A nanobody against a bacterial dihydrolipoamide acyltransferase

The binder covers a surface made of a strand and nearby loops on a bacterial dihydrolipoamide acyltransferase, shown here as what may be a single domain. The strand alternates polar, mostly acidic side chains with hydrophobic ones, while the main loop beside it is uncharged. The binder is a nanobody of 116 residues.

Target sequence: MLEIRIPQASMEMTEGYVAEWLADDGDQVAEGQVIYVLEADKAQLEVESPANGVLRVIAEVDTAYPVGHVVATIEES

Starting nanobody: QVQLQESGGGLVQAGGSLRLSCVASGRIDSNYYMVWFRQAPGKERKFVAAIHGGITMRAESVKGRFTISRDNAKNTVHLQMNSLKPEDTAVYYCHSHSSDSGDEYWGKGTQVTVSS

This is the structural model for those sequences.
Amino acid sequence: MLEIRIPQASMEMTEGYVAEWLADDGDQVAEGQVIYVLEADKAQLEVESPANGVLRVIAEVDTAYPVGHVVATIEES
Amino acid sequence: QVQLQESGGGLVQAGGSLRLSCVASGRIDSNYYMVWFRQAPGKERKFVAAIHGGITMRAESVKGRFTISRDNAKNTVHLQMNSLKPEDTAVYYCHSHSSDSGDEYWGKGTQVTVSS
Repeated sequence: MLEIRIPQASMEMTEGYVAEWLADDGDQVAEGQVIYVLEADKAQLEVESPANGVLRVIAEVDTAYPVGHVVATIEES
Repeated sequence: QVQLQESGGGLVQAGGSLRLSCVASGRIDSNYYMVWFRQAPGKERKFVAAIHGGITMRAESVKGRFTISRDNAKNTVHLQMNSLKPEDTAVYYCHSHSSDSGDEYWGKGTQVTVSS
């Protein structure tokens, strides 16, 4: 099981939020597939799955979380 | 002490492709974010893409066109840039940082010019 966390995309970043899930809870995702849009400061970033597997969504959209907070997991297939 | 060196920049026509490389001198482990930024003349430096612990991310402005990858055996990060547009013209900087140590490193940059 892989944890998907709010990344520290810049040195100054302390928190961010999921603006949109681009894959649903329970979906099979592929390595490199975009799974969510991160909103942080002045940027929207696409975050990609690190592996093939089943996505388990944890975080709600539009809620701020600190860097490192687990937002989803991937059950590797 | 880590030094970052970019290569692969140049002049390319719109619709073309370039592949940038950033080689780190010294050990950069998986805890370091490896990041590409770019800066057009008279503009702020902007995030392009990052890789950390096998997770990749990219700015929406380059979605579908740019791909970041890392070759840990060669201590190298690549930025594959496809479907280039004139607005991609900028100096591209390799950057690395770690929240654990607070260290950060910048390359000197490589010029990318996309002509119409």

Residues are numbered sequentially along each chain, not by an antibody convention. Every structure here is modelled, and every effect on binding is a computed judgment of the interface, not a measurement.

At the start, the binder's CDR2 and adjoining framework run along the target strand from Gln44 to Glu48. Binder Thr56, Arg58 and Glu60 make backbone-to-backbone hydrogen bonds with target Glu48, Glu46 and Gln44, respectively. The target loop from Pro7 to Met11 meets Tyr33 of CDR1 and His97 and Glu104 of CDR3. All replacements are in the binder, and each design is built on and compared with the running best, initially the starting nanobody.

1. R58Y in CDR2 and E104H in CDR3 together are predicted to impair binding severely. Arg58 forms salt bridges with target Glu46 and Glu48, and Glu104 rests against target Met11. The variant has no reliable docked position, so its new contacts are unknown. Tyrosine cannot supply the positive charge that suits two carboxylates, but the loss cannot be assigned to either replacement alone.

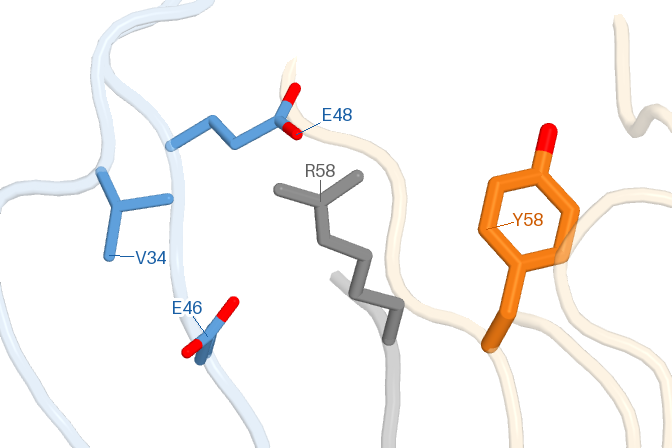
R58Y beside target Val34, Glu46 and Glu48, with the old side chain in gray, the new one in orange and target residues in blue. The close-ups each come from a single predicted structure, whose polar contacts are dashed; the description keeps to bonds found in a majority of the models.

2. With Y33P in CDR1 and S99N in CDR3, the modelled interface deteriorates sharply. Tyr33 lies against target Pro7 and Gln8 and hydrogen-bonds to the Gln8 backbone, whereas Ser99 only grazes Gln8. The variant cannot be placed with confidence. Proline lacks both the aromatic face and the hydroxyl of tyrosine, which makes it the likelier cause, though the two changes are not separated.

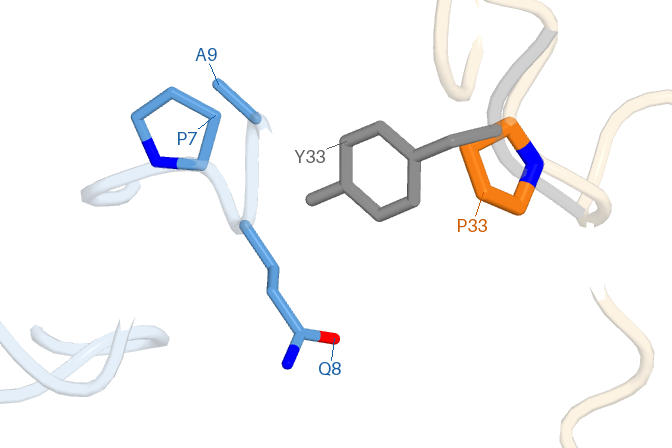
Y33P, laid onto the earlier design's pose, with target Pro7, Gln8 and Ala9.

3. The CDR2 pair T56P and R58Y is far inferior by the score. Thr56 hydrogen-bonds to target Glu48 both through the backbone and by a second bond, next to the salt bridges of Arg58. Again no dependable pose emerges. Proline has no amide hydrogen and fits poorly into paired strands, while tyrosine removes a charge, so either could contribute.

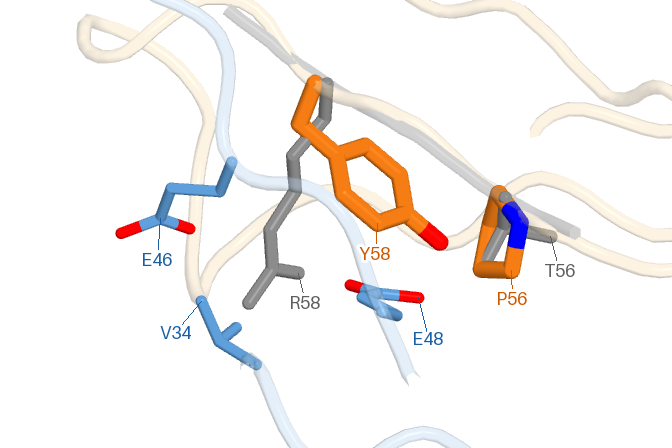
R58Y and T56P, laid onto the earlier design's pose, with target Val34, Glu46 and Glu48.

4. R58K is predicted to improve binding. Lysine keeps the backbone bond to target Glu46 and the salt bridge to Glu48, but gives up arginine's bridge to Glu46. Binder Glu60 also loses its backbone bond to target Gln44. These losses do not explain the gain, although they suggest that a cation here need not bridge both glutamates. Lys58 is carried forward in the new running best.

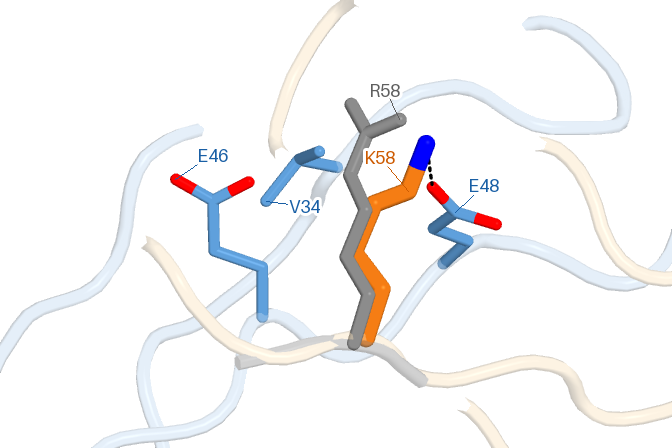
R58K with target Val34, Glu46 and Glu48.

5. When T56K and A59V are made in CDR2, the modelled interface improves. Lys56 retains the backbone bond to target Glu48 and lies against that residue, in place of threonine's additional hydrogen bond. Its charge should suit the acidic surroundings, though no salt bridge appears. Ala59 only brushes target Gln44 and Leu45, whereas the larger Val59 makes a hydrophobic contact with Leu45. The bond from binder Glu60 to target Gln44 also returns. The credit belongs to the pair, and both replacements join the running best.

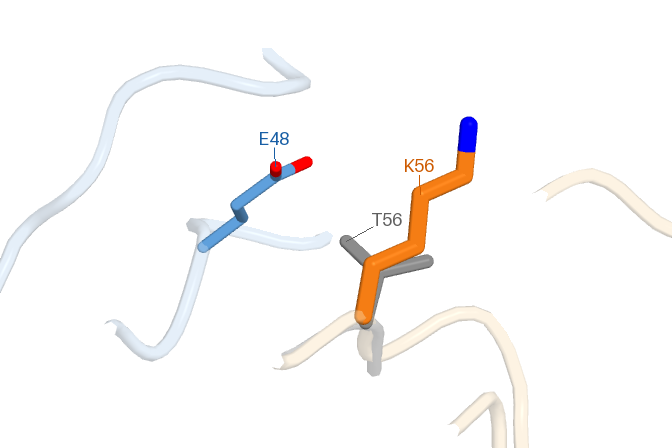
T56K beside target Glu48.

6. I55V, also in CDR2, is expected to give a stronger binder. Isoleucine and valine both sit against target Pro50, so the contacts offer no clear reason. Valine is one carbon smaller and keeps the branching that favors an extended backbone, and it may simply fit more comfortably against the proline ring. The running best now carries Val55, Lys56, Lys58 and Val59.

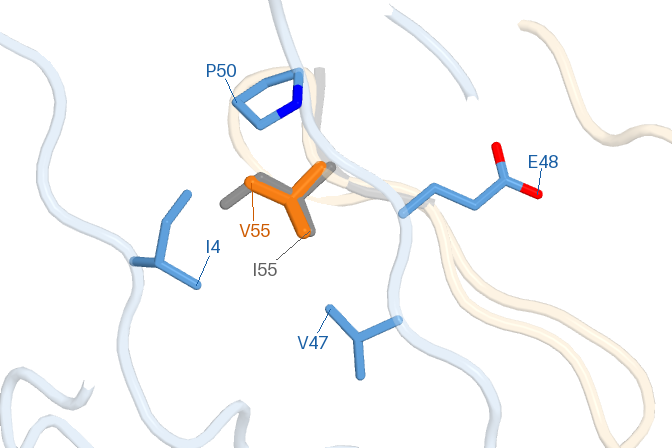
I55V with target Ile4, Val47, Glu48 and Pro50.

7. K58E is inferior by the score. The backbone bond to target Glu46 survives, but the salt bridge to Glu48 gives way to a negative charge close to both glutamates. Binder Met57 gains a contact with target Leu45, which does not make up the difference. Repulsion in place of attraction is the natural reading, and Lys58 stays.

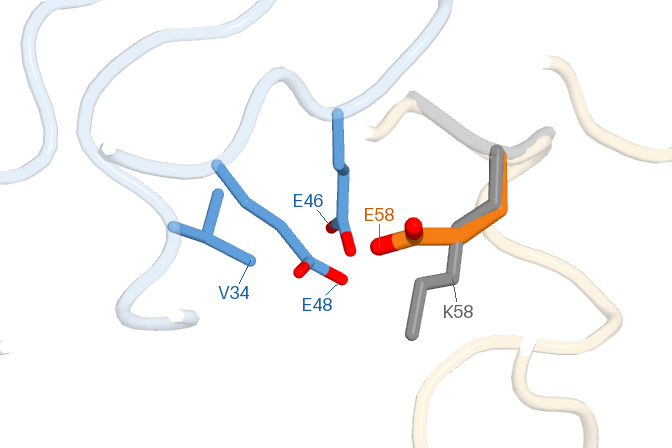
K58E with target Val34, Glu46 and Glu48.

8. Combining V59F in CDR2 with H95A in CDR3 is predicted to impair binding greatly. Val59 nestles against target Leu45, while His95 makes only marginal contact with target Met11. The variant has no trustworthy pose. Phenylalanine may be too bulky beside the paired strands, or His95 may help shape CDR3, and this design cannot distinguish the two.

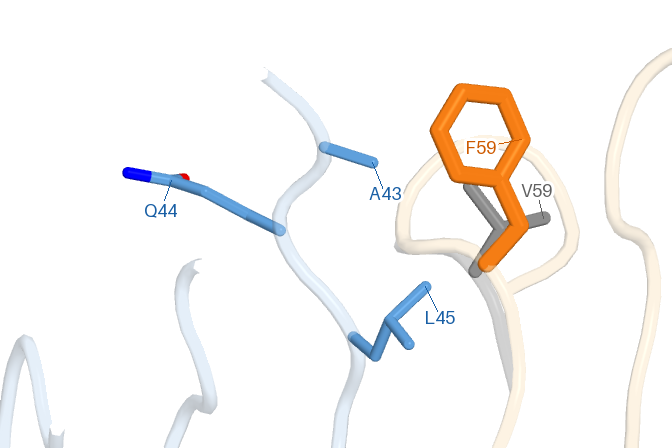
V59F with target Ala43, Gln44 and Leu45.

9. K58Y is expected to make a weaker binder. Tyrosine preserves the backbone bond to target Glu46 and leans on Glu48, but the salt bridge is gone, and binder Lys56 loses its side-chain contact with Glu48. A neutral ring appears to be a poor substitute for a cation here. The complex still holds its pose, which hints that the partner replacements contribute to the larger losses in designs 1 and 3, although the background differs. Lys58 is retained.

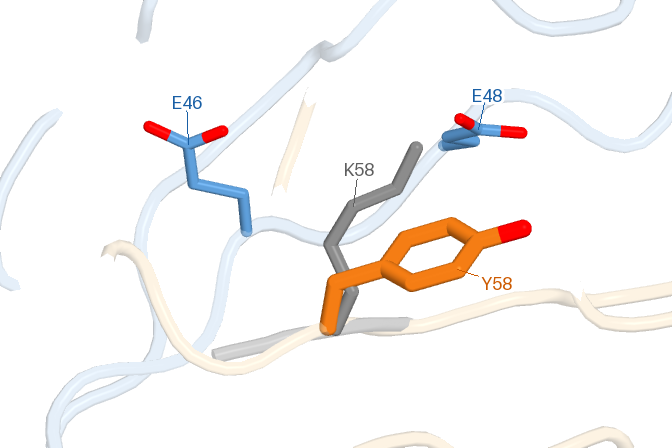
K58Y with target Glu46 and Glu48.

10. Y33S with H95S gives a design that is much inferior by the score. Ser33 still hydrogen-bonds to the backbone of target Gln8, but no longer covers Pro7 and Gln8, and Ser95 loses the faint contact with target Met11. Binder His97 also loses its bond to the Gln8 backbone. New contacts from binder Ser99 to target Gln8 and from binder Met57 to target Leu45 do not compensate. The result suggests that a hydroxyl without the ring is insufficient at position 33, though H95S may share the responsibility.

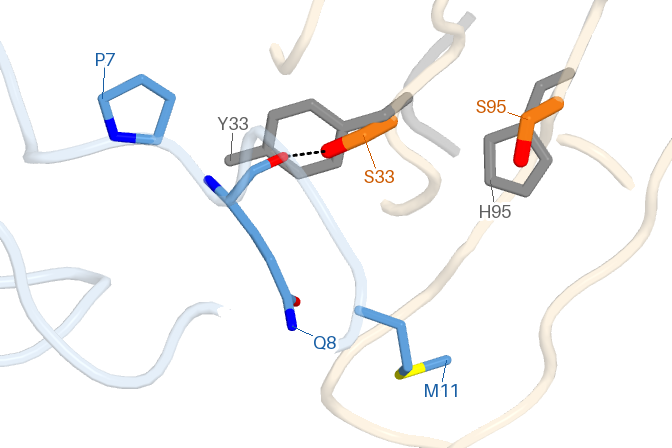
Y33S and H95S with target Pro7, Gln8 and Met11.

11. Y33D alone makes the modelled interface deteriorate markedly. The short, charged aspartate keeps none of tyrosine's contacts with target Pro7 and Gln8. The effect spreads to binder His97, which loses its bond to the Gln8 backbone and its contacts with target Ser10 and Met11. Tyr33 thus seems both to grip the loop and to help hold CDR3 against it, and it remains in the running best.

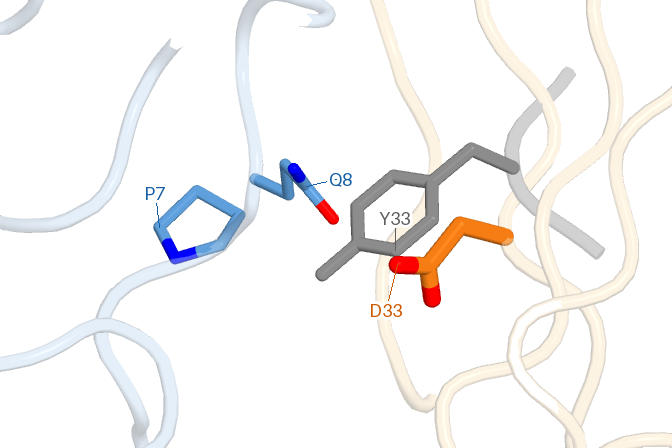
Y33D with target Pro7 and Gln8.

12. K56H is predicted to impair binding. Like lysine, histidine makes the backbone bond to target Glu48 and rests against that residue, so the contacts do not account for the difference. Histidine is mostly uncharged at neutral pH, and the loss may reflect weaker general attraction to the acidic strand. Lys56 stays.

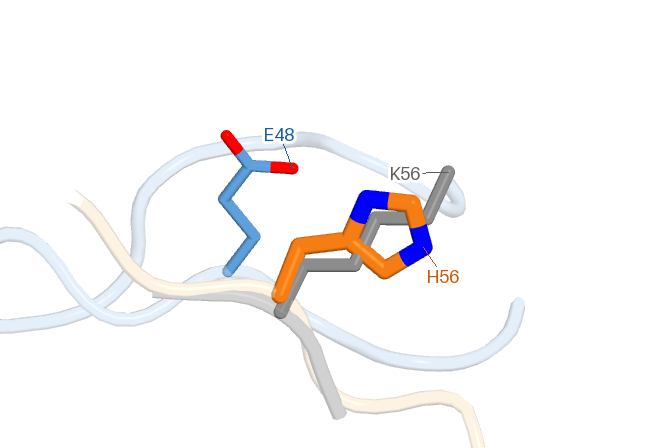
K56H beside target Glu48.

13. H97N and S99N, both in CDR3, are expected to yield a far weaker binder. In the running best, His97 bonds to the backbone of target Gln8 and lies across Gln8, Ser10 and Met11. Asn97 merely grazes Gln8, and Asn99 remains peripheral, brushing target Gln8 and Val67. Binder Tyr33 loses its hold on Gln8, while binder Trp106 gains a contact with target Met11. Loss of the imidazole ring is the likelier cause, though it is not tested alone. As in design 11, the contacts of Tyr33 and His97 appear to depend on each other.

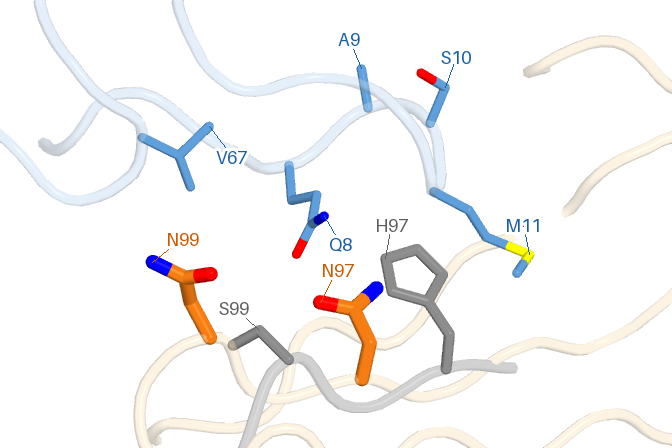
H97N and S99N with target Gln8, Ala9, Ser10, Met11 and Val67.

14. V55M together with K56M is predicted to impair binding substantially. Met55 contacts target Val47 instead of Pro50. Met56 keeps the backbone bond to target Glu48, but has neither lysine's side-chain contact nor its charge. Two flexible, neutral side chains probably match this end of the strand less well than a compact hydrophobe and a cation, but their separate effects are unknown.

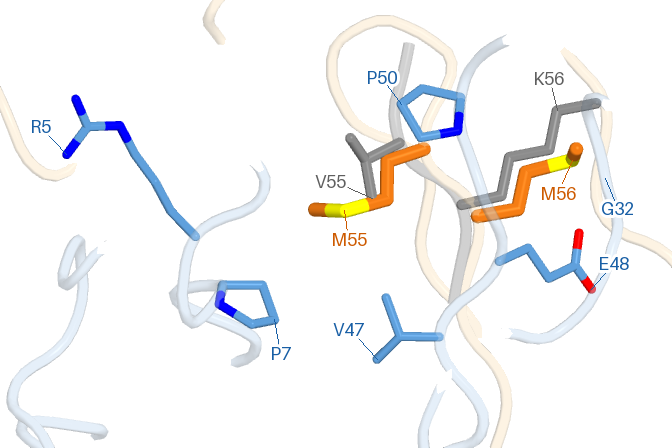
V55M and K56M with target residues including Pro7, Val47, Glu48 and Pro50.

15. Under Y33L and K58N, the modelled interface deteriorates steeply. Leu33 still covers target Pro7 and Gln8 but cannot make tyrosine's hydrogen bond. Asn58 keeps the backbone bond to target Glu46 and loses the salt bridge to Glu48. Binder His97 trades its bond to the Gln8 backbone for another bond to that residue and slips off target Ser10. Since contacts are lost at both loop and strand, neither replacement can take the blame alone.

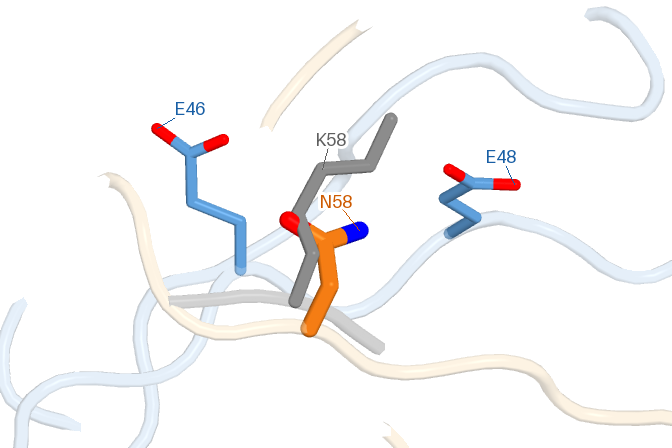
K58N with target Glu46 and Glu48.

16. E104W is inferior by the score. Tryptophan lies against target Met11 just as glutamate does, and the contacts leave the result unexplained. Although aromatic rings often pair well with methionine, the added hydrophobic bulk brings no predicted benefit here. Glu104 is kept.

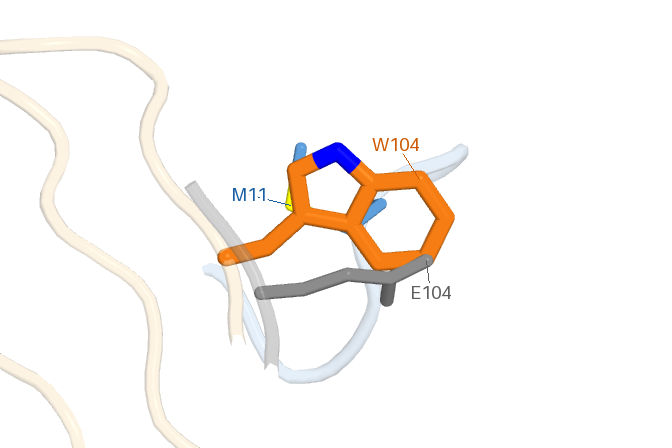
E104W beside target Met11.

17. G102S and E104P, both in CDR3, are expected to produce a much weaker binder. Pro104 maintains the contact with target Met11, while Ser102 loses glycine's glancing one. So small a change in contacts hardly explains the outcome. Removing a glycine and adding a proline both restrict the backbone, so the pair may disfavor the shape that CDR3 needs.

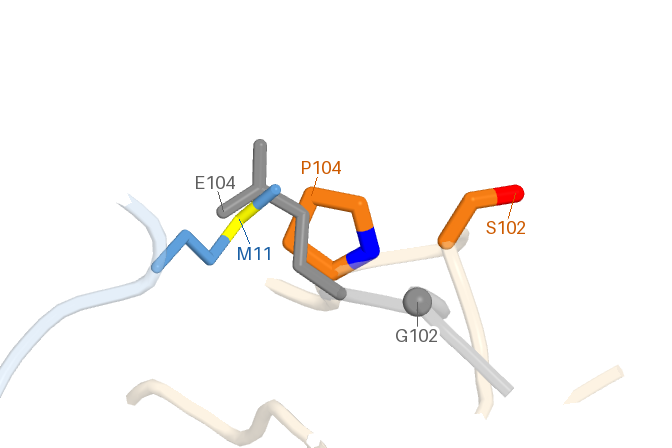
E104P and G102S with target Met11.

The best design overall is design 6, which carries I55V, T56K, R58K and A59V. It is far superior to the starting nanobody by the score, and its interface is modelled with confidence.

Final nanobody: QVQLQESGGGLVQAGGSLRLSCVASGRIDSNYYMVWFRQAPGKERKFVAAIHGGVKMKVESVKGRFTISRDNAKNTVHLQMNSLKPEDTAVYYCHSHSSDSGDEYWGKGTQVTVSS

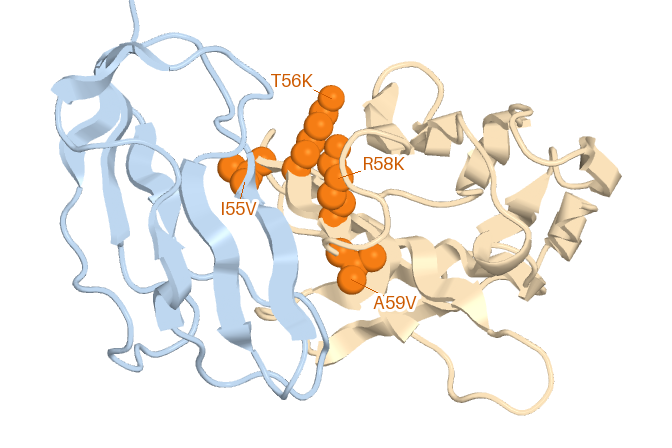
The whole final complex, with the target in pale blue, the binder in pale orange and the side chains that differ from the start as orange spheres.

Along the target strand, the predictions favor a binder that pairs backbones, using positions 56, 58 and 60 to meet target Glu48, Glu46 and Gln44. The glutamates call for positive charge. Lysine does best among the residues tried at 58, where it bridges to Glu48, and it outperforms histidine at 56, while framework Lys63 bridges to Glu46 in the final model. The target's hydrophobic residues are met by compact valines, at binder position 55 for Pro50 and at 59 for Leu45, although Val59 is supported only as part of a pair. Binder Phe47 and Met57, never varied, cover target Ala9 and Leu45, and Pro7 and Val47, respectively.

At the target loop, the predictions favor rings that can both pack and hydrogen-bond, namely binder Tyr33 and, on less direct evidence, His97, with Glu104 left beside target Met11. They weigh against an acid at 33 or 58, tyrosine at 58 and tryptophan at 104. Prolines at 33, 56 or 104, methionines at 55 and 56, and phenylalanine at 59 are also best avoided, with the caution that each is seen only alongside another replacement.